# Redesigning a minibinder against a Bacillus cereus HNH protein

The target was the HNH endonuclease signature motif containing protein from Bacillus cereus, or possibly one domain of it.

Target sequence: MNFTQSISDYTKEGRQKTYKNLEQTITHNLMKIIRGTNNQNTEYVDNKVSRYSMQKGKCSVLGIFLTAEDLHCHHIKPKALCGTDEFKNLTIVHKGIHVLIHAKQKETIEKYLKYFNLTKTQLEKLNEFRRASNLFEIVT

Starting binder: QSLIERIKRMKKELKELLENAKTYEEKKEIIKEYIKNNPKSKYIMYALLPPELMDDVMKELGIKLQ

Folding the sequences together gives this model.
Amino acid sequence: MNFTQSISDYTKEGRQKTYKNLEQTITHNLMKIIRGTNNQNTEYVDNKVSRYSMQKGKCSVLGIFLTAEDLHCHHIKPKALCGTDEFKNLTIVHKGIHVLIHAKQKETIEKYLKYFNLTKTQLEKLNEFRRASNLFEIVT
Amino acid sequence: QSLIERIKRMKKELKELLENAKTYEEKKEIIKEYIKNNPKSKYIMYALLPPELMDDVMKELGIKLQ
Repeated sequence: MNFTQSISDYTKEGRQKTYKNLEQTITHNLMKIIRGTNNQNTEYVDNKVSRYSMQKGKCSVLGIFLTAEDLHCHHIKPKALCGTDEFKNLTIVHKGIHVLIHAKQKETIEKYLKYFNLTKTQLEKLNEFRRASNLFEIVT
Repeated sequence: QSLIERIKRMKKELKELLENAKTYEEKKEIIKEYIKNNPKSKYIMYALLPPELMDDVMKELGIKLQ
């Protein structure tokens, strides 16, 4: 699976088709999330499902709908910095955005910025998450 | 497993309680009472109810979201 295939659902056309059946699509993906987390603690799974639902299945940075396969449940304060599984410390993002939140190398950052073409507001949100992880801001 | 069963139970309970509500305000009051009686369920209820309705209820209860 290459980078381009990993973010194929980002396109506007794909998002528009998905939203036609939003309630049923959200429920379908919730069940996939639950089944895929059998080995995780109950608090984390509850809060991951709750975050996905509160976000209407959308990435908190991109605002696009995510399937269970495309999402990552991100710890705003990383566990390495004593972050918890509490609801307030979790957010659902596209897995490519999750890479960008943690990216340190210029080459990686430039690659992902080129593909996502973030708006000013999206970049500001991304940098909130980067600051919470003790990382430098991405400036464009 | 136990999460799936809890979600199914809550969905049934909320459907039955809300069937009697005719106004948006009545729905909000029913949901507030449900949260009062099931305080650890407030976030998972976002999976079961319209998020706008849940946002209004949580705001009126003074529960901050991040």

Every structure here was predicted, and every effect on binding was a computational judgment of the modelled interface, not a measurement.

## E to F at position 52

Our first mutant changed E to F at position 52, in the binder's fourth helix, where the glutamate had formed a salt bridge with target K56.

The predicted effect was neutral, so the starting design remained the running best. F52 lay against target R15 instead, and binder K11 gained a salt bridge to target E23. Perhaps the gains offset the loss, or the original bridge mattered little.

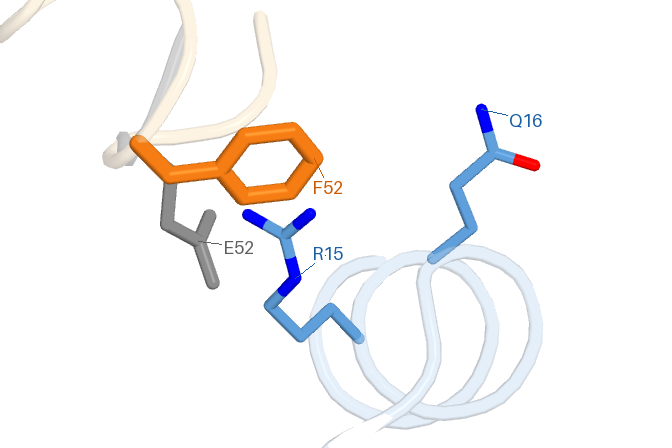
E to F at position 52 beside target R15 and Q16, with the old side chain gray, the new one orange and target residues blue. These views use one predicted model apiece and draw its polar contacts as dashes; the text counts only contacts that most of the models share.

## R to P at position 6, A to V at position 47, Q to F at position 66

Three substitutions arrived together. Binder R6, in helix 1, had made a salt bridge with target D46. A47, in helix 3, had grazed target L30, V49 and S53, while the terminal Q66 had brushed target R51, M54 and K88.

The predicted effect was strongly negative. The binder could no longer be placed reliably, leaving no contacts to interpret and no way to blame a single substitution.

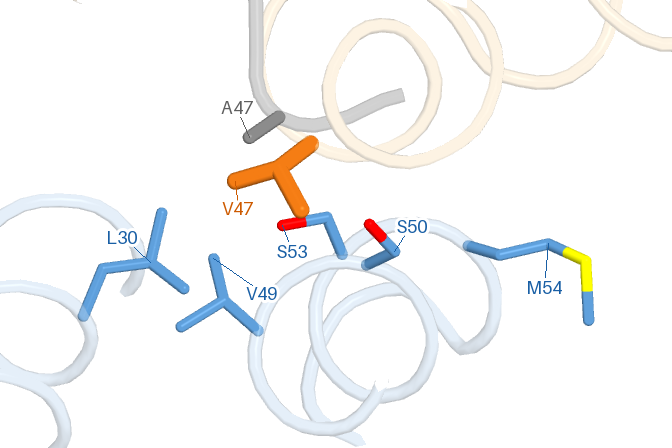
A to V at position 47, overlaid on the earlier pose with target L30, V49 and S53.

## Y to T at position 46

Next came Y to T at position 46, in helix 3, where the tyrosine had rested against target M54.

Here the predicted effect was negative. T46 hydrogen-bonded to the backbone of target S53 but gave up M54, and binder P51 came away from target K56. The new bond apparently could not replace the lost packing.

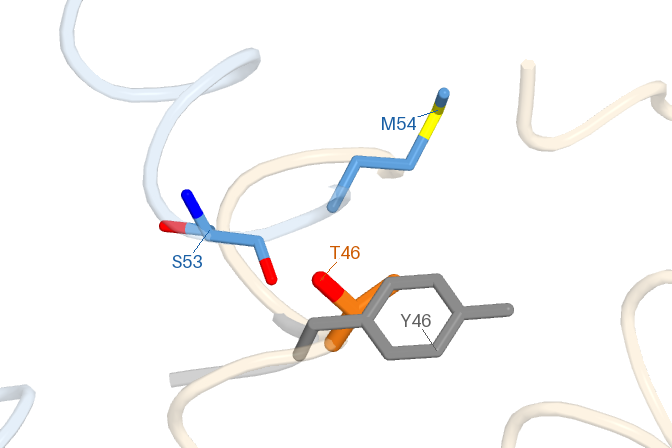
Y to T at position 46, with target S53 and M54.

## R to P at position 6

What about R to P at position 6 alone? This replaced the arginine that paired with target D46.

The predicted effect came out negative. P6 found no lasting partner on the target. Proline has no charge and tends to disturb helices, and either could have contributed. The setback was smaller than in the triple mutant, suggesting that one or both companion substitutions had added to the damage there.

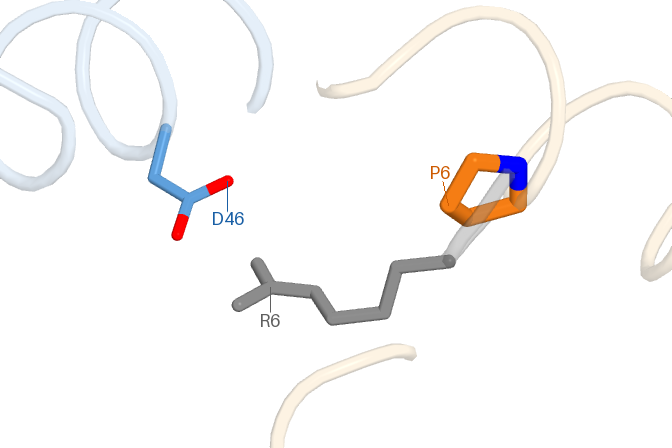
R to P at position 6, with target D46.

## E to R at position 52

Changing E to R at position 52 reversed the charge that had paired with target K56.

The predicted effect was neutral. R52 made no persistent target contact. With both phenylalanine and arginine tolerated, the salt bridge looked dispensable.

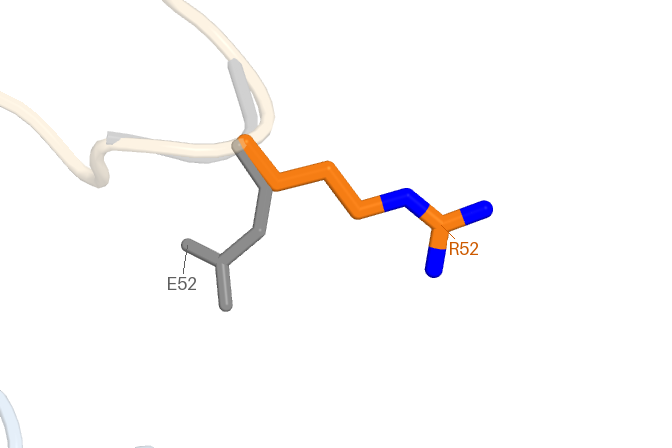
E to R at position 52, with no target residue near enough to draw.

## Y to Q at position 46

The substitution Y to Q at position 46 put a flexible amide in place of the ring that leaned on target M54.

Its predicted effect was neutral, and it was not carried forward. Q46 still reached M54 and added a backbone hydrogen bond with target K56. Binder P51 lost its K56 contact, just as with threonine, so keeping M54 was a plausible reason glutamine fared better. New contacts elsewhere may also have helped.

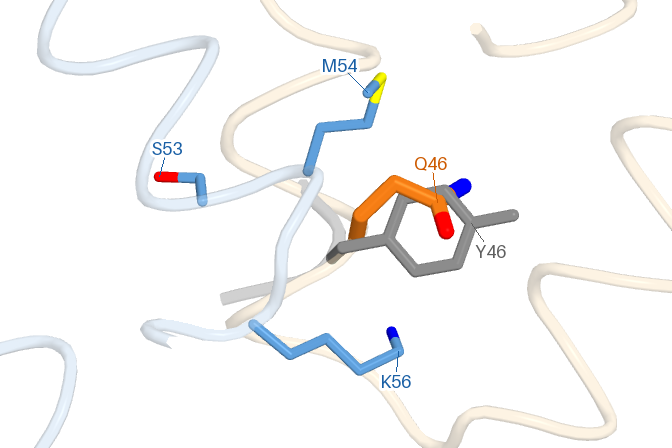
Y to Q at position 46, with target S53, M54 and K56.

## R to Q at position 6, Y to A at position 43, L to Y at position 65

This mutant replaced the arginine facing target D46 along with two other binder residues. Y43, in helix 3, had lain against target F87 and made a backbone hydrogen bond with S50. L65, in the tail, had skimmed target M54 and F87.

Together they had a negative predicted effect. Q6 had no regular partner, and A43 touched target S50 but not F87. Y65 settled against target M54 and F87, which seemingly did not compensate, though the three contributions could not be separated.

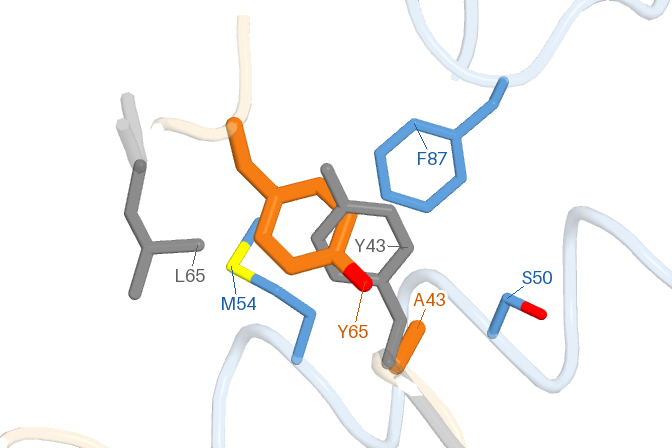
Y to A at position 43 and L to Y at position 65, with target S50, M54 and F87.

## I to T at position 4, I to W at position 7, I to F at position 44

Then three binder isoleucines changed at once. In helix 1, I4 had rested on target I34, which I7 only grazed. In helix 3, I44 had contacted target V49 and made a backbone hydrogen bond with S50.

The predicted effect was strongly positive, and this mutant became the running best. T4 hydrogen-bonded to target N39, W7 covered target M31 and I34, and F44 lay on target D46 and V49. Binder S2 and L3 also engaged N39, L3 through a bond between backbones. A small polar residue probably suited that target loop while the rings filled out a largely hydrophobic helical surface, but no substitution could claim the credit alone.

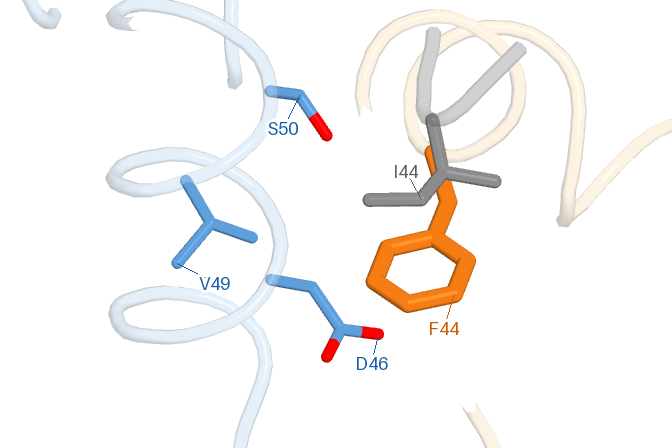
I to F at position 44, with target D46, V49 and S50.

## R to K at position 6

On this new background came R to K at position 6. The arginine now hydrogen-bonded to target N41 as well as pairing with D46.

The predicted effect was negative. Lysine kept the salt bridge but not the N41 bond, and binder S2 and T4 lost contacts with target N39. Charge alone seemed insufficient, perhaps because arginine's broad guanidinium group could serve both partners at once.

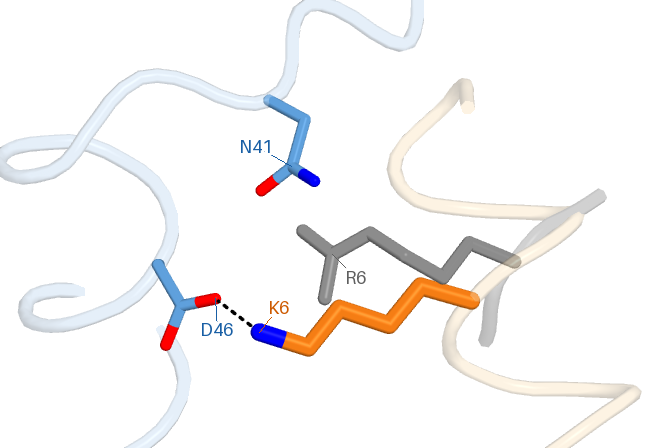
R to K at position 6, with target N41 and D46.

## L to V at position 3

Changing L to V at position 3 shortened a helix 1 side chain nestled against target I34, N39 and V45.

This had a negative predicted effect. V3 touched target T42 and V45 but left I34 and N39, and binder T4 lost its hydrogen bonds to N39. Leucine's shape may have held the start of the helix in register with the target loop.

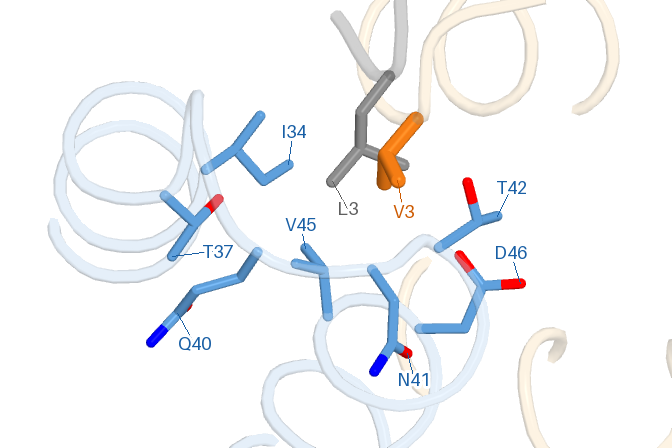
L to V at position 3, with target I34, T42 and V45 among its neighbors.

## R to I at position 6

With R to I at position 6, a branched hydrocarbon replaced the partner of target N41 and D46.

The predicted effect was strongly negative, and no dependable binding arrangement emerged. The likely reason was that isoleucine's side chain could supply neither polar interaction.

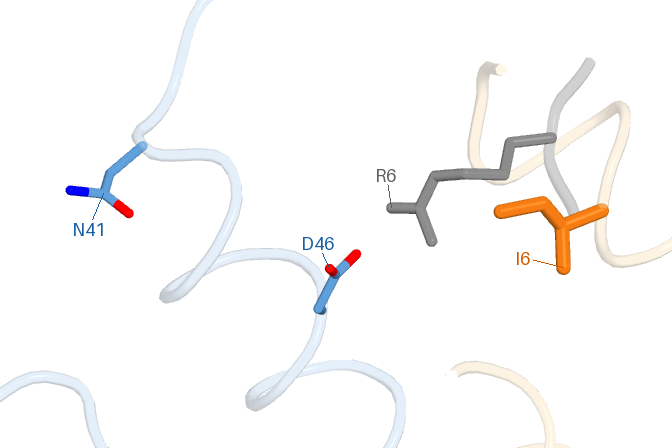
R to I at position 6, with target N41 and D46.

## A to G at position 47

Next, A to G at position 47 removed a methyl group in helix 3 that lightly touched target L30, V49, S50 and S53.

A large negative predicted effect followed. The binder shifted on the target, and its S2 and L3 lost hold of target N39. Alanine's faint contacts hardly explained so much, although glycine may have loosened the helix or removed a small spacer.

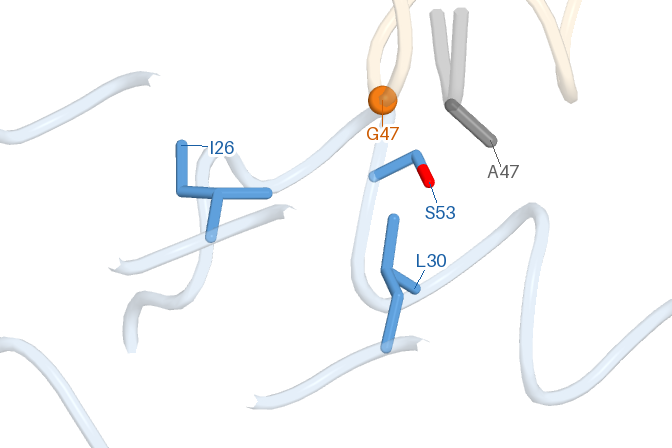
A to G at position 47, with target I26, L30 and S53.

## R to H at position 6

The substitution R to H at position 6 offered an imidazole ring to arginine's partners, target N41 and D46.

Its predicted effect was strongly negative. H6 scarcely reached D46, and binder L3 lost both its packing against target I34 and its backbone bond with N39. Shorter and mostly uncharged, histidine presumably could not anchor this end of the helix.

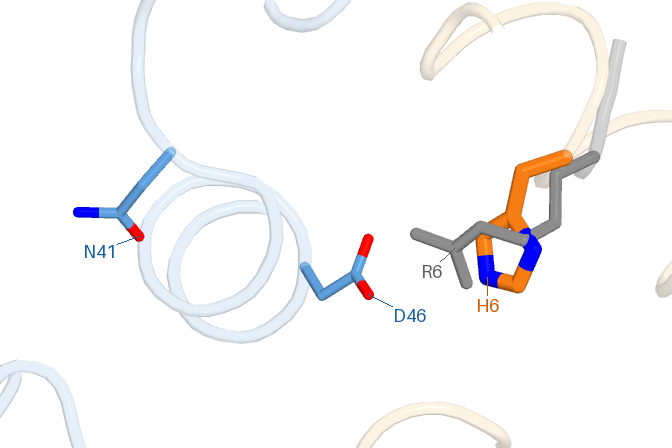
R to H at position 6, with target N41 and D46.

## L to W at position 3

Changing L to W at position 3 enlarged the side chain that sat against target I34, N39 and V45.

The predicted effect was negative. W3 contacted target I34 and V49 and hydrogen-bonded to D46, but binder S2 and T4 let go of target N39. Valine had caused the same loss, suggesting that fit mattered more here than bulk.

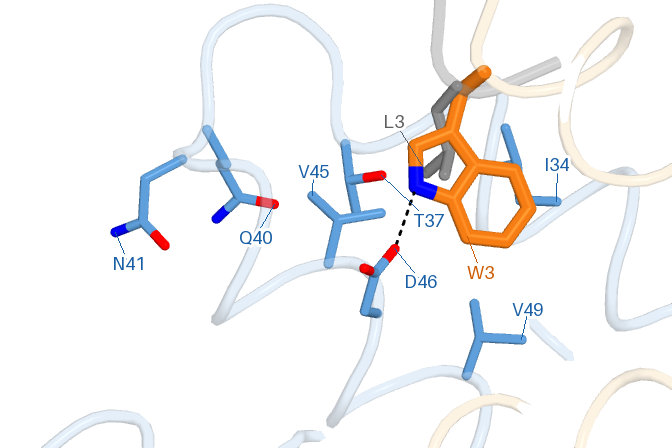
L to W at position 3, with target I34, V45, D46 and V49.

## Q to W at position 66

At the binder's other end, Q to W at position 66 replaced a glutamine that just brushed target R51 and K88.

The predicted effect was positive, and the substitution joined the running best. W66 packed against target R51, M54, I76 and T91, although binder W7 slipped off target I34. The broad indole probably gave the tail a foothold on a surface glutamine had left mostly uncovered.

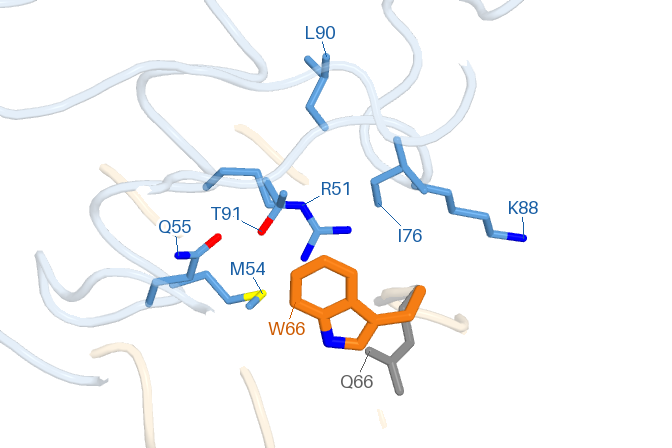
Q to W at position 66, with target R51, M54, I76 and T91.

## L to I at position 3, F to I at position 44, D to E at position 55

Before these three substitutions, binder L3 had contacted target I34, N39, N41 and V45. F44 had lain on target D46, with a backbone bond to S50, and D55, in helix 4, had grazed target M54.

The combined predicted effect was strongly negative. I44 kept phenylalanine's contacts, and E55 had no consistent partner. I3 sat against target T42 and V45, while binder S2 and T4 lost target N39. That echoed valine, hinting that branching near the backbone suited position 3 poorly, but the other substitutions could have contributed.

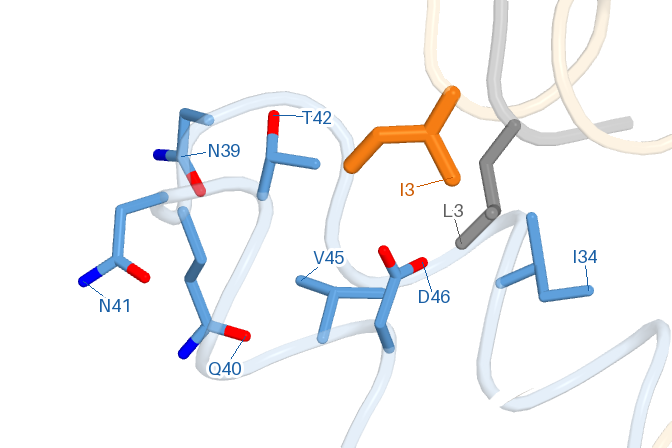
L to I at position 3, with target I34, N39, T42 and V45.

## K to R at position 11

The substitution K to R at position 11 changed a helix 1 lysine that had no stable target contact in the running best.

The predicted effect was positive, and the arginine was kept. R11 only skimmed target E23 and T27, too little to explain the gain. Elsewhere, binder W7 regained target I34, Y46 met target S53 and P50 met target E23, while the bond from F44 to target S50 and the bridge from E52 to target K56 disappeared. A subtle resettling of the interface may have been responsible.

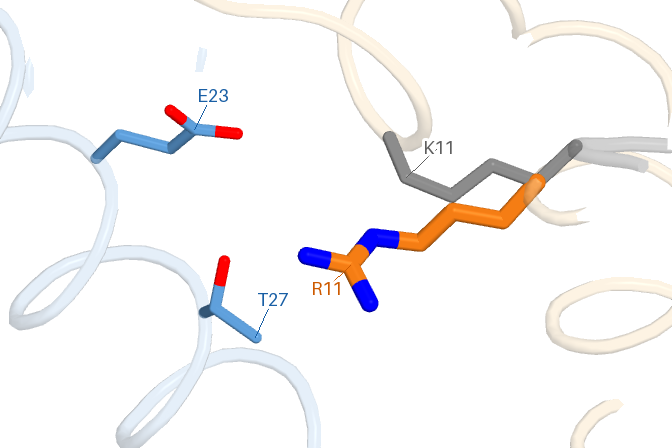
K to R at position 11, with target E23 and T27.

## The final design and what the predictions favored

The overall best carried I to T at position 4, I to W at position 7, K to R at position 11, I to F at position 44 and Q to W at position 66. Relative to the start, their predicted effect was strongly positive.

Final binder: QSLTERWKRMRKELKELLENAKTYEEKKEIIKEYIKNNPKSKYFMYALLPPELMDDVMKELGIKLW

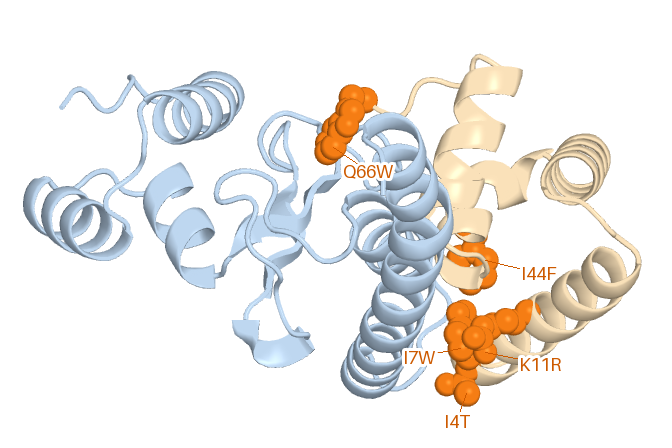
The final complex, with the target pale blue, the binder pale orange and the substituted side chains as orange spheres.

The predictions favored a binder whose first helix gripped the target loop around N39. That meant leucine at position 3, over valine or tryptophan, and arginine at position 6, reaching both target N41 and D46. Every mutant that replaced either residue fared worse. A small polar residue at position 4 and aromatic rings at positions 7 and 44 were favored as a group, and arginine outperformed lysine at position 11.

In helix 3, the predictions favored alanine over glycine at position 47, and a side chain at position 46 long enough to reach target M54. Y43 stayed against target F87 but was never tested alone. The tail benefited from tryptophan at position 66, whereas position 52 tolerated very different side chains. Above all, the predictions argued against substitutions, even conservative ones, that pulled the start of helix 1 away from target N39.